How does a protein grip a helix that carries greasy side chains right beside charged ones? It must cover the hydrophobic surface while supplying partners for the polar groups it takes out of water. That is the problem a nanobody faces on this target, a GNAT family acetyltransferase from Alteromonadales.

Target sequence: MKYQFGSGTVSDVLDVLALTPEFENVICADSIGNRLAGRNYLILVARYEAKPVGFKVGYELPDGQFYSWLGGVIPEHRQMKVASQLRLLQESWAIENGFNSIKVKSMNQFPAMLQMLIASGYQICGYENNGSIAESKIEFIKFLQPQ

Starting nanobody: EVQLVESGGGLVQPGGSLRLSCAASGFDDDDPYIIHWVRRAPGKGEELVARIWGGSDLTYYADSVKGRFTISADISKNTAYLQMNSLRVEDTAVYYCARRDYYDYGRELYPRDYHWGQGTLVTVSS

This is the structural model for those sequences.
Amino acid sequence: MKYQFGSGTVSDVLDVLALTPEFENVICADSIGNRLAGRNYLILVARYEAKPVGFKVGYELPDGQFYSWLGGVIPEHRQMKVASQLRLLQESWAIENGFNSIKVKSMNQFPAMLQMLIASGYQICGYENNGSIAESKIEFIKFLQPQ
Amino acid sequence: EVQLVESGGGLVQPGGSLRLSCAASGFDDDDPYIIHWVRRAPGKGEELVARIWGGSDLTYYADSVKGRFTISADISKNTAYLQMNSLRVEDTAVYYCARRDYYDYGRELYPRDYHWGQGTLVTVSS
Repeated sequence: MKYQFGSGTVSDVLDVLALTPEFENVICADSIGNRLAGRNYLILVARYEAKPVGFKVGYELPDGQFYSWLGGVIPEHRQMKVASQLRLLQESWAIENGFNSIKVKSMNQFPAMLQMLIASGYQICGYENNGSIAESKIEFIKFLQPQ
Repeated sequence: EVQLVESGGGLVQPGGSLRLSCAASGFDDDDPYIIHWVRRAPGKGEELVARIWGGSDLTYYADSVKGRFTISADISKNTAYLQMNSLRVEDTAVYYCARRDYYDYGRELYPRDYHWGQGTLVTVSS
């Protein structure tokens, strides 16, 4: 049994999102396309038997930063190191493309994602108040080269 | 102890094809890695030709070779390949394979130094 990793498309991301109960129905092809338009971006997809089962999407910010905007793995493929492999690919890609850091935000209501970010060396750098504690976002940064 | 050995260079007519190989030995198979093909033409600097992230389909190609060159890897043989089709005179260069491994200790991803092969000459001439 092996997962295949590589670049992917907006359609691949949407296929995974449709099978991921944590995401709201407001994320659509136009929303993703508009967010990425005119930017250097990376769409990473994990596949099992040719089917998309995980993804990680990010894009360039000013000042050498990379923003990890969305990521997810469908429930039946969790705890199989898919998210970890997507992270390693994103981070090594960002290093090779000259980025100095990766930023990511995650809602308070997703404790597994928060735990994974901290365990992966992401450090809390902010809080985005969105009107409720659950929907507010914890802001993280990971520096990609030792100081 | 680690080695990268390129092969497959030679003389070819414009429009022809060559496949370069980069055989790796002594590397830890469990570490994440990236392989580059870089070329140096006479009187010109280095040009990154292609990249592949090990264990994945994630690749990069220079605009000058897109659609003509394909990078791939065979994990079972510890070998990366550069398939070069529709060769042109301006593709004449010494081609080098380079590999970088990463250590992943969970919280930090540490890039190692690049290891370089010796180079293999490709000459495209009628």

All structures here are computed, so every effect on binding is a prediction and not a measurement. Residues are numbered sequentially along each chain, without an antibody scheme.

The nanobody's three binding loops, CDR1 to CDR3, meet the target helix bearing Leu88, Leu89, Trp93 and Glu96. Each step edits the parent sequence, meaning the best design so far.

## Step 1: R107L

Is R107L a gain, a loss or neutral for binding? A large predicted loss. In CDR3, Arg107 lies against target Ser120 and Gly121 and makes a backbone hydrogen bond to target Lys142. Leucine yields no reliable pose, perhaps because a branched hydrocarbon suits this polar helix end poorly.

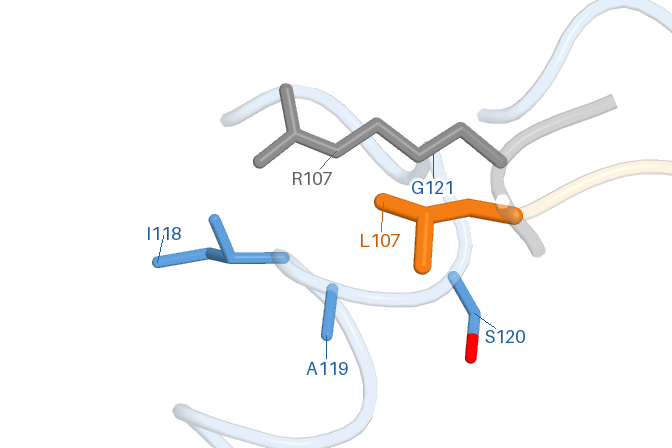
R107L overlaid on the parent pose near target Ser120 and Gly121, with the old side chain grey, the new one orange and target residues blue. Throughout, dashed lines are the polar contacts of just the one model drawn; the description keeps to bonds found in a majority of the models.

## Step 2: R107N

Does R107N favour binding or disfavour it? The prediction strongly disfavours it. Asparagine is polar, yet no convincing complex forms. Polarity alone seems insufficient, and arginine's reach or charge may matter beside target Ser120.

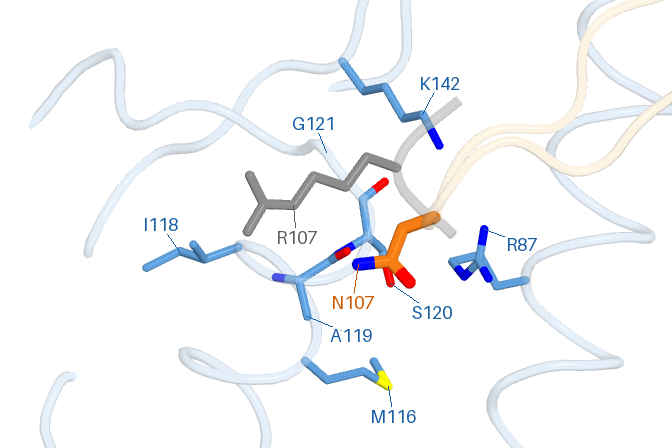
R107N overlaid on the parent pose near target Ser120, Gly121 and Lys142.

## Step 3: R100I

Which binds more tightly, the R100I variant or the parent sequence? The parent, by a wide computed margin. Arg100 of CDR3 forms a salt bridge with target Glu96. Isoleucine cannot pair with a carboxylate, which may explain why the variant has no dependable pose.

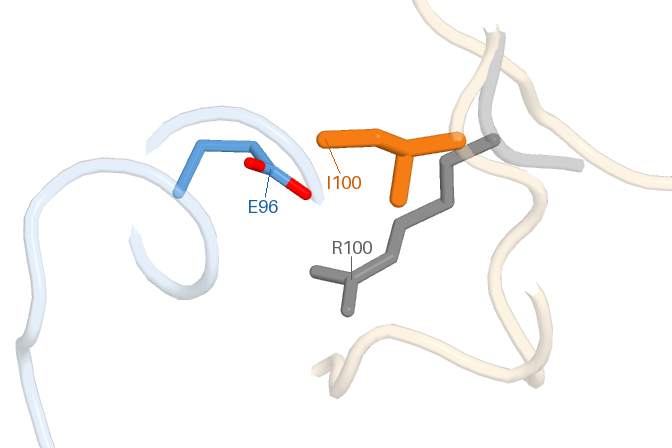
R100I overlaid on the parent pose beside target Glu96.

## Step 4: D104E

What does D104E do to affinity? It raises the predicted affinity. Asp104 of CDR3 rests on target Leu88. Glutamate keeps that contact and adds a salt bridge to target Arg87, probably because its extra methylene carries the charge farther. Binder Arg107 loses contact with target Ser120. D104E is carried forward.

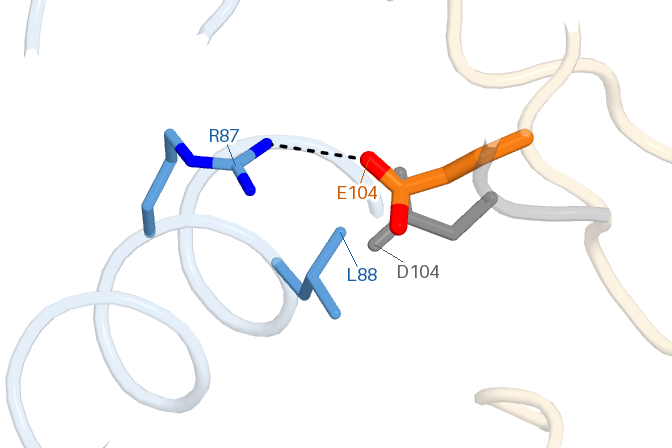
D104E with target Arg87 and Leu88.

## Step 5: W53F

What should W53F mean for target engagement? Much weaker engagement is predicted. Trp53 of CDR2 sits against target Leu89, Trp93 and Glu96. Phenylalanine touches all of these, and Ser92 too, but the nanobody shifts. The smaller ring may be unable to fill the same space without moving its neighbours.

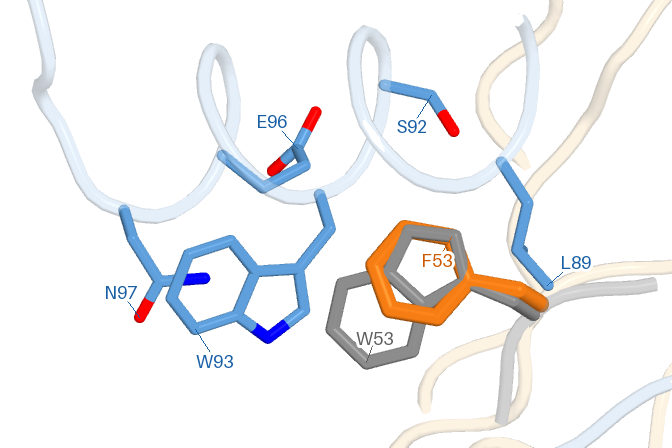
W53F among target Leu89, Ser92, Trp93 and Glu96.

## Step 6: R100T

Would you call R100T a gain, a loss or neutral? A heavy loss in modelled binding. In the current parent, Arg100 both pairs with target Glu96 and hydrogen-bonds to target Gln147. Threonine gives no trustworthy pose, suggesting that a short, neutral hydroxyl cannot do this job.

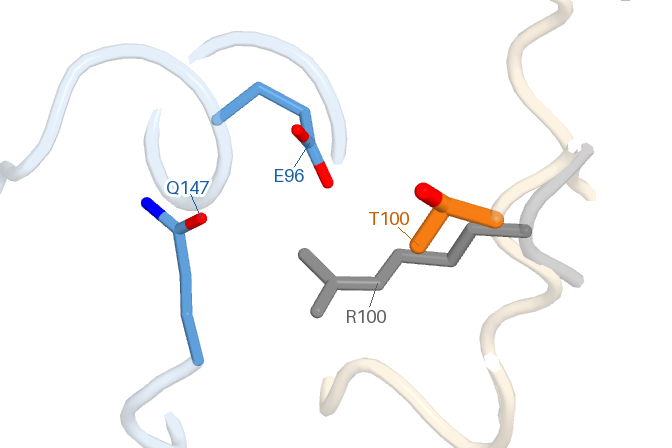
R100T overlaid on the parent pose near target Glu96 and Gln147.

## Step 7: G55Y+R100G

Does G55Y+R100G help binding or hinder it? It is predicted to hinder it severely. Gly55 of CDR2 only grazes target Phe5, while removing the binder's Arg100 side chain takes a partner from target Glu96 and Gln147. The pose becomes uncertain. Losing arginine could account for this, so tyrosine's own effect is unknown.

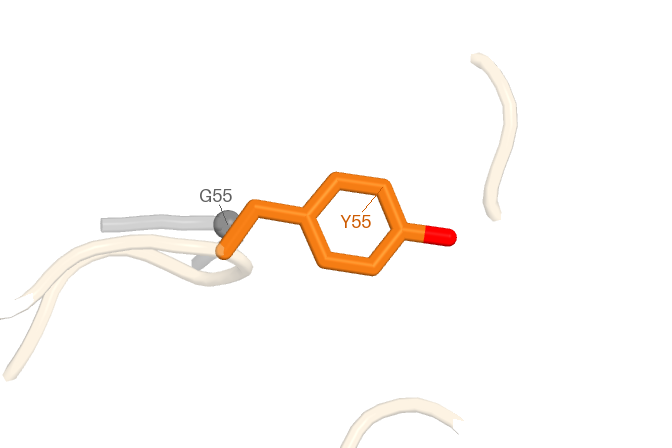
G55Y overlaid on the parent pose, with no target residue near enough to draw.

## Step 8: P32I

Between the P32I variant and the parent sequence, which holds the target better? The variant is predicted to. Pro32 of CDR1 touches target Leu88, whereas isoleucine reaches both Leu88 and Leu89. This hydrophobic cover plausibly outweighs the contacts that binder Ser56 and Leu58 lose with target Leu89. P32I joins the parent sequence.

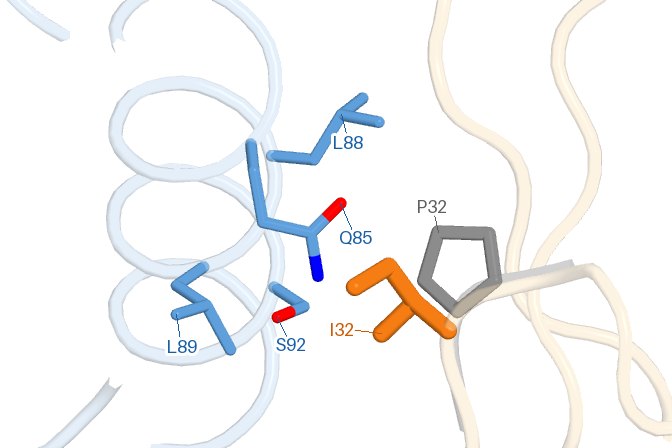
P32I beside target Leu88 and Leu89.

## Step 9: Y110D

How does Y110D affect affinity? Computed affinity falls sharply. Tyr110 of CDR3 leans on Gln145 in the target's tail, and with aspartate no clear binding arrangement emerges. Trading a broad ring for a small charge may be costly, though that contact hardly explains so large an effect.

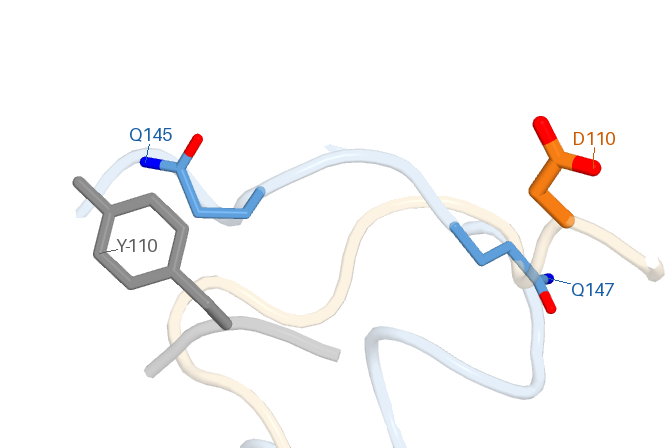
Y110D overlaid on the parent pose near target Gln145 and Gln147.

## Step 10: R100W+R107N

What do you expect of R100W+R107N? Far weaker predicted engagement. Binder Arg100 partners target Glu96 and Gln147, while binder Arg107 now touches target Ala119 and Gly121 and hydrogen-bonds with Lys142 and the Ile118 backbone. Replacing both leaves no credible pose, consistent with the single edits at these positions.

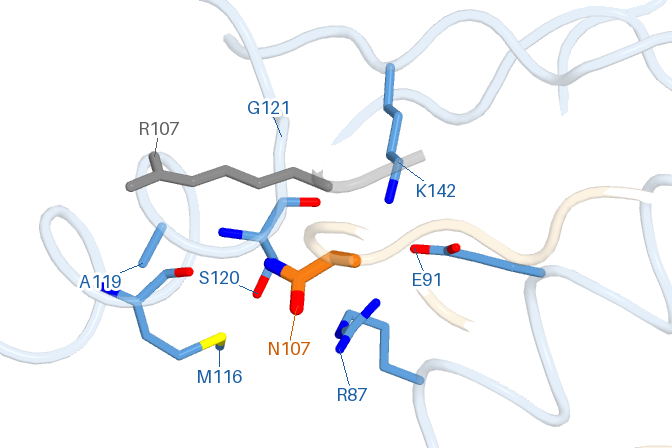
R107N overlaid on the parent pose near target Ala119, Gly121 and Lys142.

## Step 11: I34N+R51N

Does I34N+R51N count as a gain, a loss or neither? A large loss in predicted binding. Ile34 of CDR1 presses on target Glu96, and Arg51 of CDR2 forms a salt bridge with it. With two asparagines, the docking is unresolved. Lost packing, lost charge or both could be responsible.

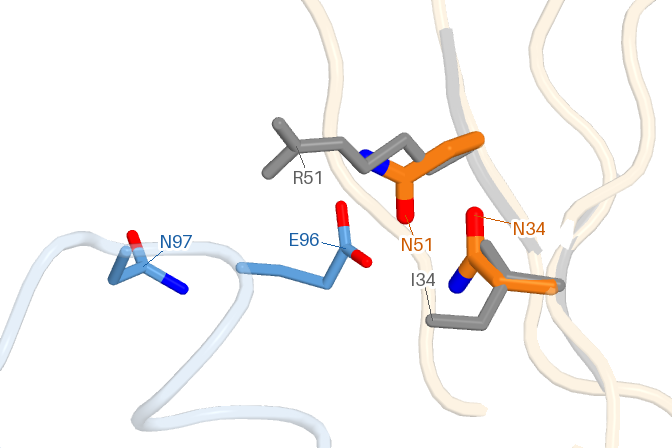
I34N+R51N overlaid on the parent pose near target Glu96 and Asn97.

## Step 12: I34V+S56V

Does I34V+S56V favour or disfavour binding? It favours modelled binding. Binder Val34 still touches target Glu96. In CDR2, Val56 keeps serine's contact with target Phe5 and adds Leu89, a sensible match of nonpolar surfaces.

Elsewhere, binder His36 gains a hydrogen bond to target Glu96, binder Arg51 settles against that glutamate, and binder Asp57 pairs backbones with target Ser7. The binder gives up Trp53's contact with target Leu89, along with hydrogen bonds from Arg100 to target Gln147 and from Arg107 to target Ile118. Neither edit can be credited alone, and both are carried forward.

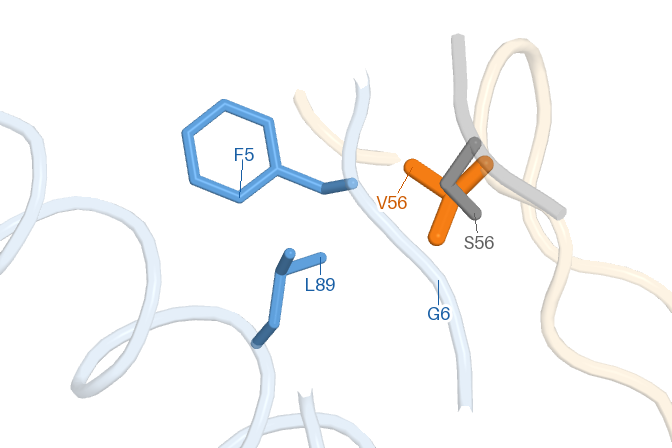
S56V beside target Phe5, Gly6 and Leu89.

## Step 13: V34A

Which is the tighter binder, the V34A variant or the parent sequence? The parent is predicted to be far tighter. Binder Val34 rests against target Glu96, and alanine gives no reliable pose. A lone methyl group may leave a gap beside the glutamate.

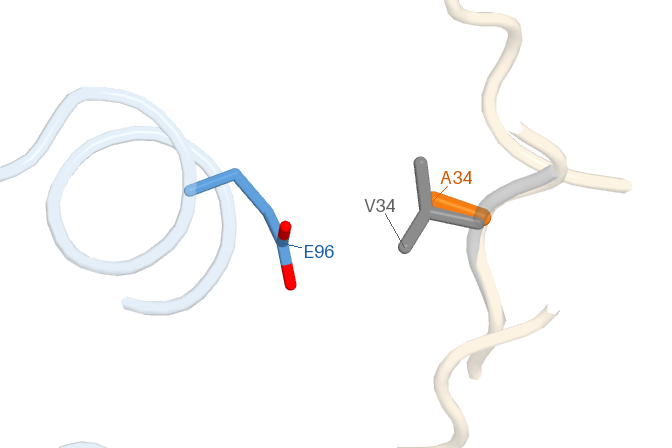
V34A overlaid on the parent pose beside target Glu96.

## Step 14: I32V+V34H

What happens to affinity with I32V+V34H? It is expected to drop steeply. Binder Ile32 covers target Leu88 and Leu89, and binder Val34 meets target Glu96. The variant cannot be placed with confidence. Valine may reach the leucines less well, or histidine may crowd the glutamate, but this step cannot separate the two.

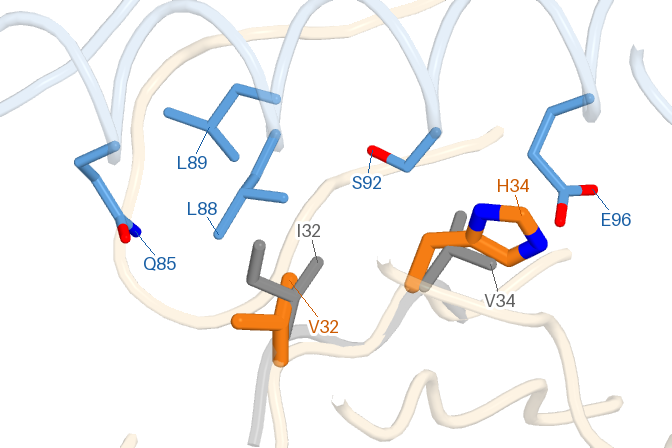
I32V+V34H overlaid on the parent pose near target Leu88, Leu89 and Glu96.

## Step 15: L109S

What follows from L109S for engagement? Little or no predicted change. Leu109 of CDR3 lies on target Leu88 and Ser92, while serine only brushes Leu88. Its neighbours may compensate: binder Glu108 trades contact with target Gly121 for a salt bridge to Lys142, and binder Pro111 moves from target Gln147 to Ile95. The parent sequence keeps leucine.

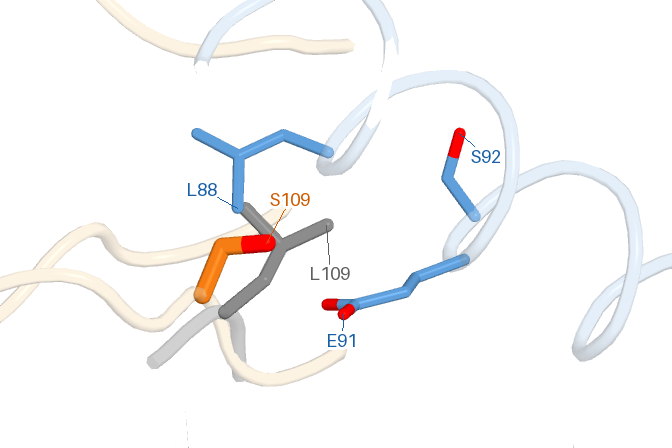
L109S beside target Leu88, Glu91 and Ser92.

## Step 16: L58F

Is L58F a gain, a loss or neutral? A large computed loss. Leu58 of CDR2 fits against target Leu44 and Trp93. Phenylalanine keeps both and adds target Leu42, but binder Val56 loses target Leu89. The bulkier ring may disturb the loop's fit even as it reaches farther.

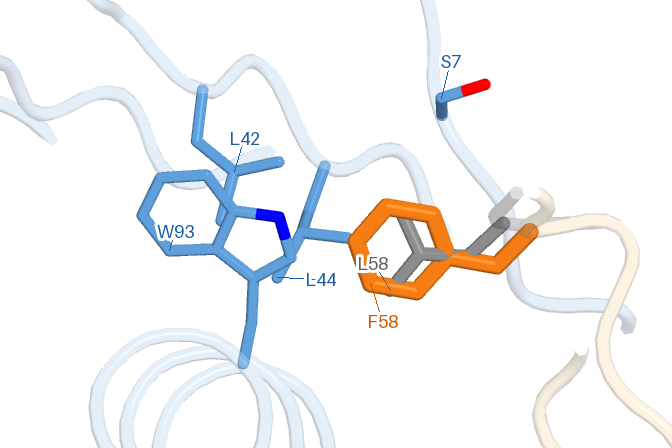
L58F among target Leu42, Leu44 and Trp93.

## Step 17: Y114R

Does Y114R favour binding or disfavour it? Neither, the prediction suggests. Tyr114 of CDR3 hydrogen-bonds to target Glu96, and arginine makes a salt bridge instead. With binder Arg100 already paired there, another charge may barely repay the cost of shedding water. Tyrosine stays.

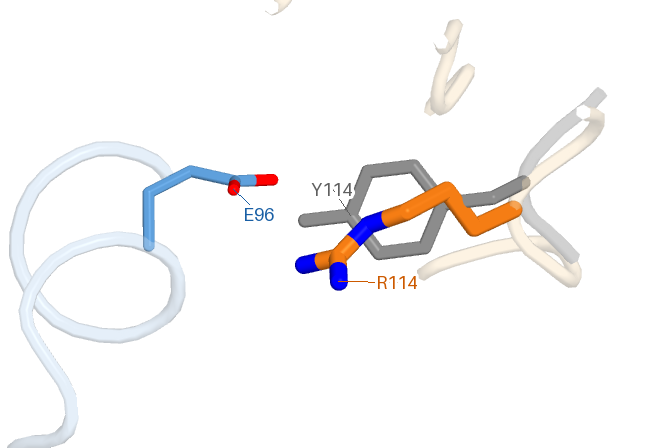
Y114R beside target Glu96.

## What the target asks of a binder

The best design combines P32I+I34V+S56V+D104E and is predicted to bind far better than the starting nanobody, with a confidently modelled interface.

Its sequence: EVQLVESGGGLVQPGGSLRLSCAASGFDDDDIYVIHWVRRAPGKGEELVARIWGGVDLTYYADSVKGRFTISADISKNTAYLQMNSLRVEDTAVYYCARRDYYEYGRELYPRDYHWGQGTLVTVSS

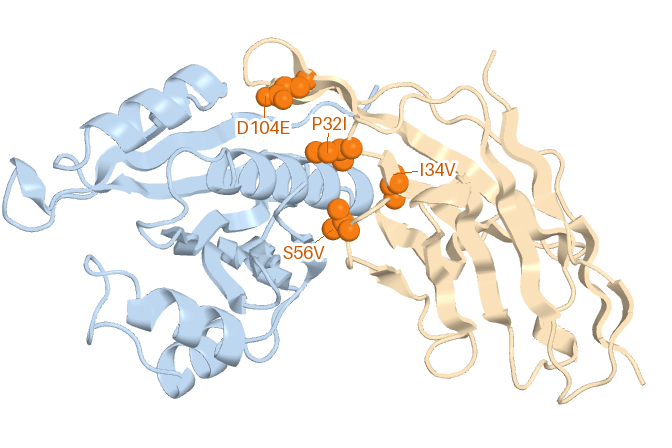
The whole final complex, with the target pale blue, the binder pale orange and side chains that differ from the start as orange spheres.

The predictions favour surrounding target Glu96 with complementary groups. The binder supplies charge through Arg100, hydrogen bonds through His36, Arg51, Tyr102 and Tyr114, and packing through Trp53 and a branched aliphatic residue at position 34.

On the hydrophobic surface, they favour carefully sized binder side chains: Ile32 over target Leu88 and Leu89, Leu58 against target Leu44 and Trp93, and Val56, tested only together with I34V, by target Phe5. In CDR3 they prefer the long, charged Arg107 and Glu104, although the latter's salt bridge to target Arg87 is absent from the final model.

Binder position 109 tolerates serine, and 114 tolerates arginine. The predictions argue against replacing the binder's Arg100 or Arg107, shrinking Trp53 to phenylalanine or Val34 to alanine, enlarging Leu58 to phenylalanine, or exchanging Tyr110 for aspartate.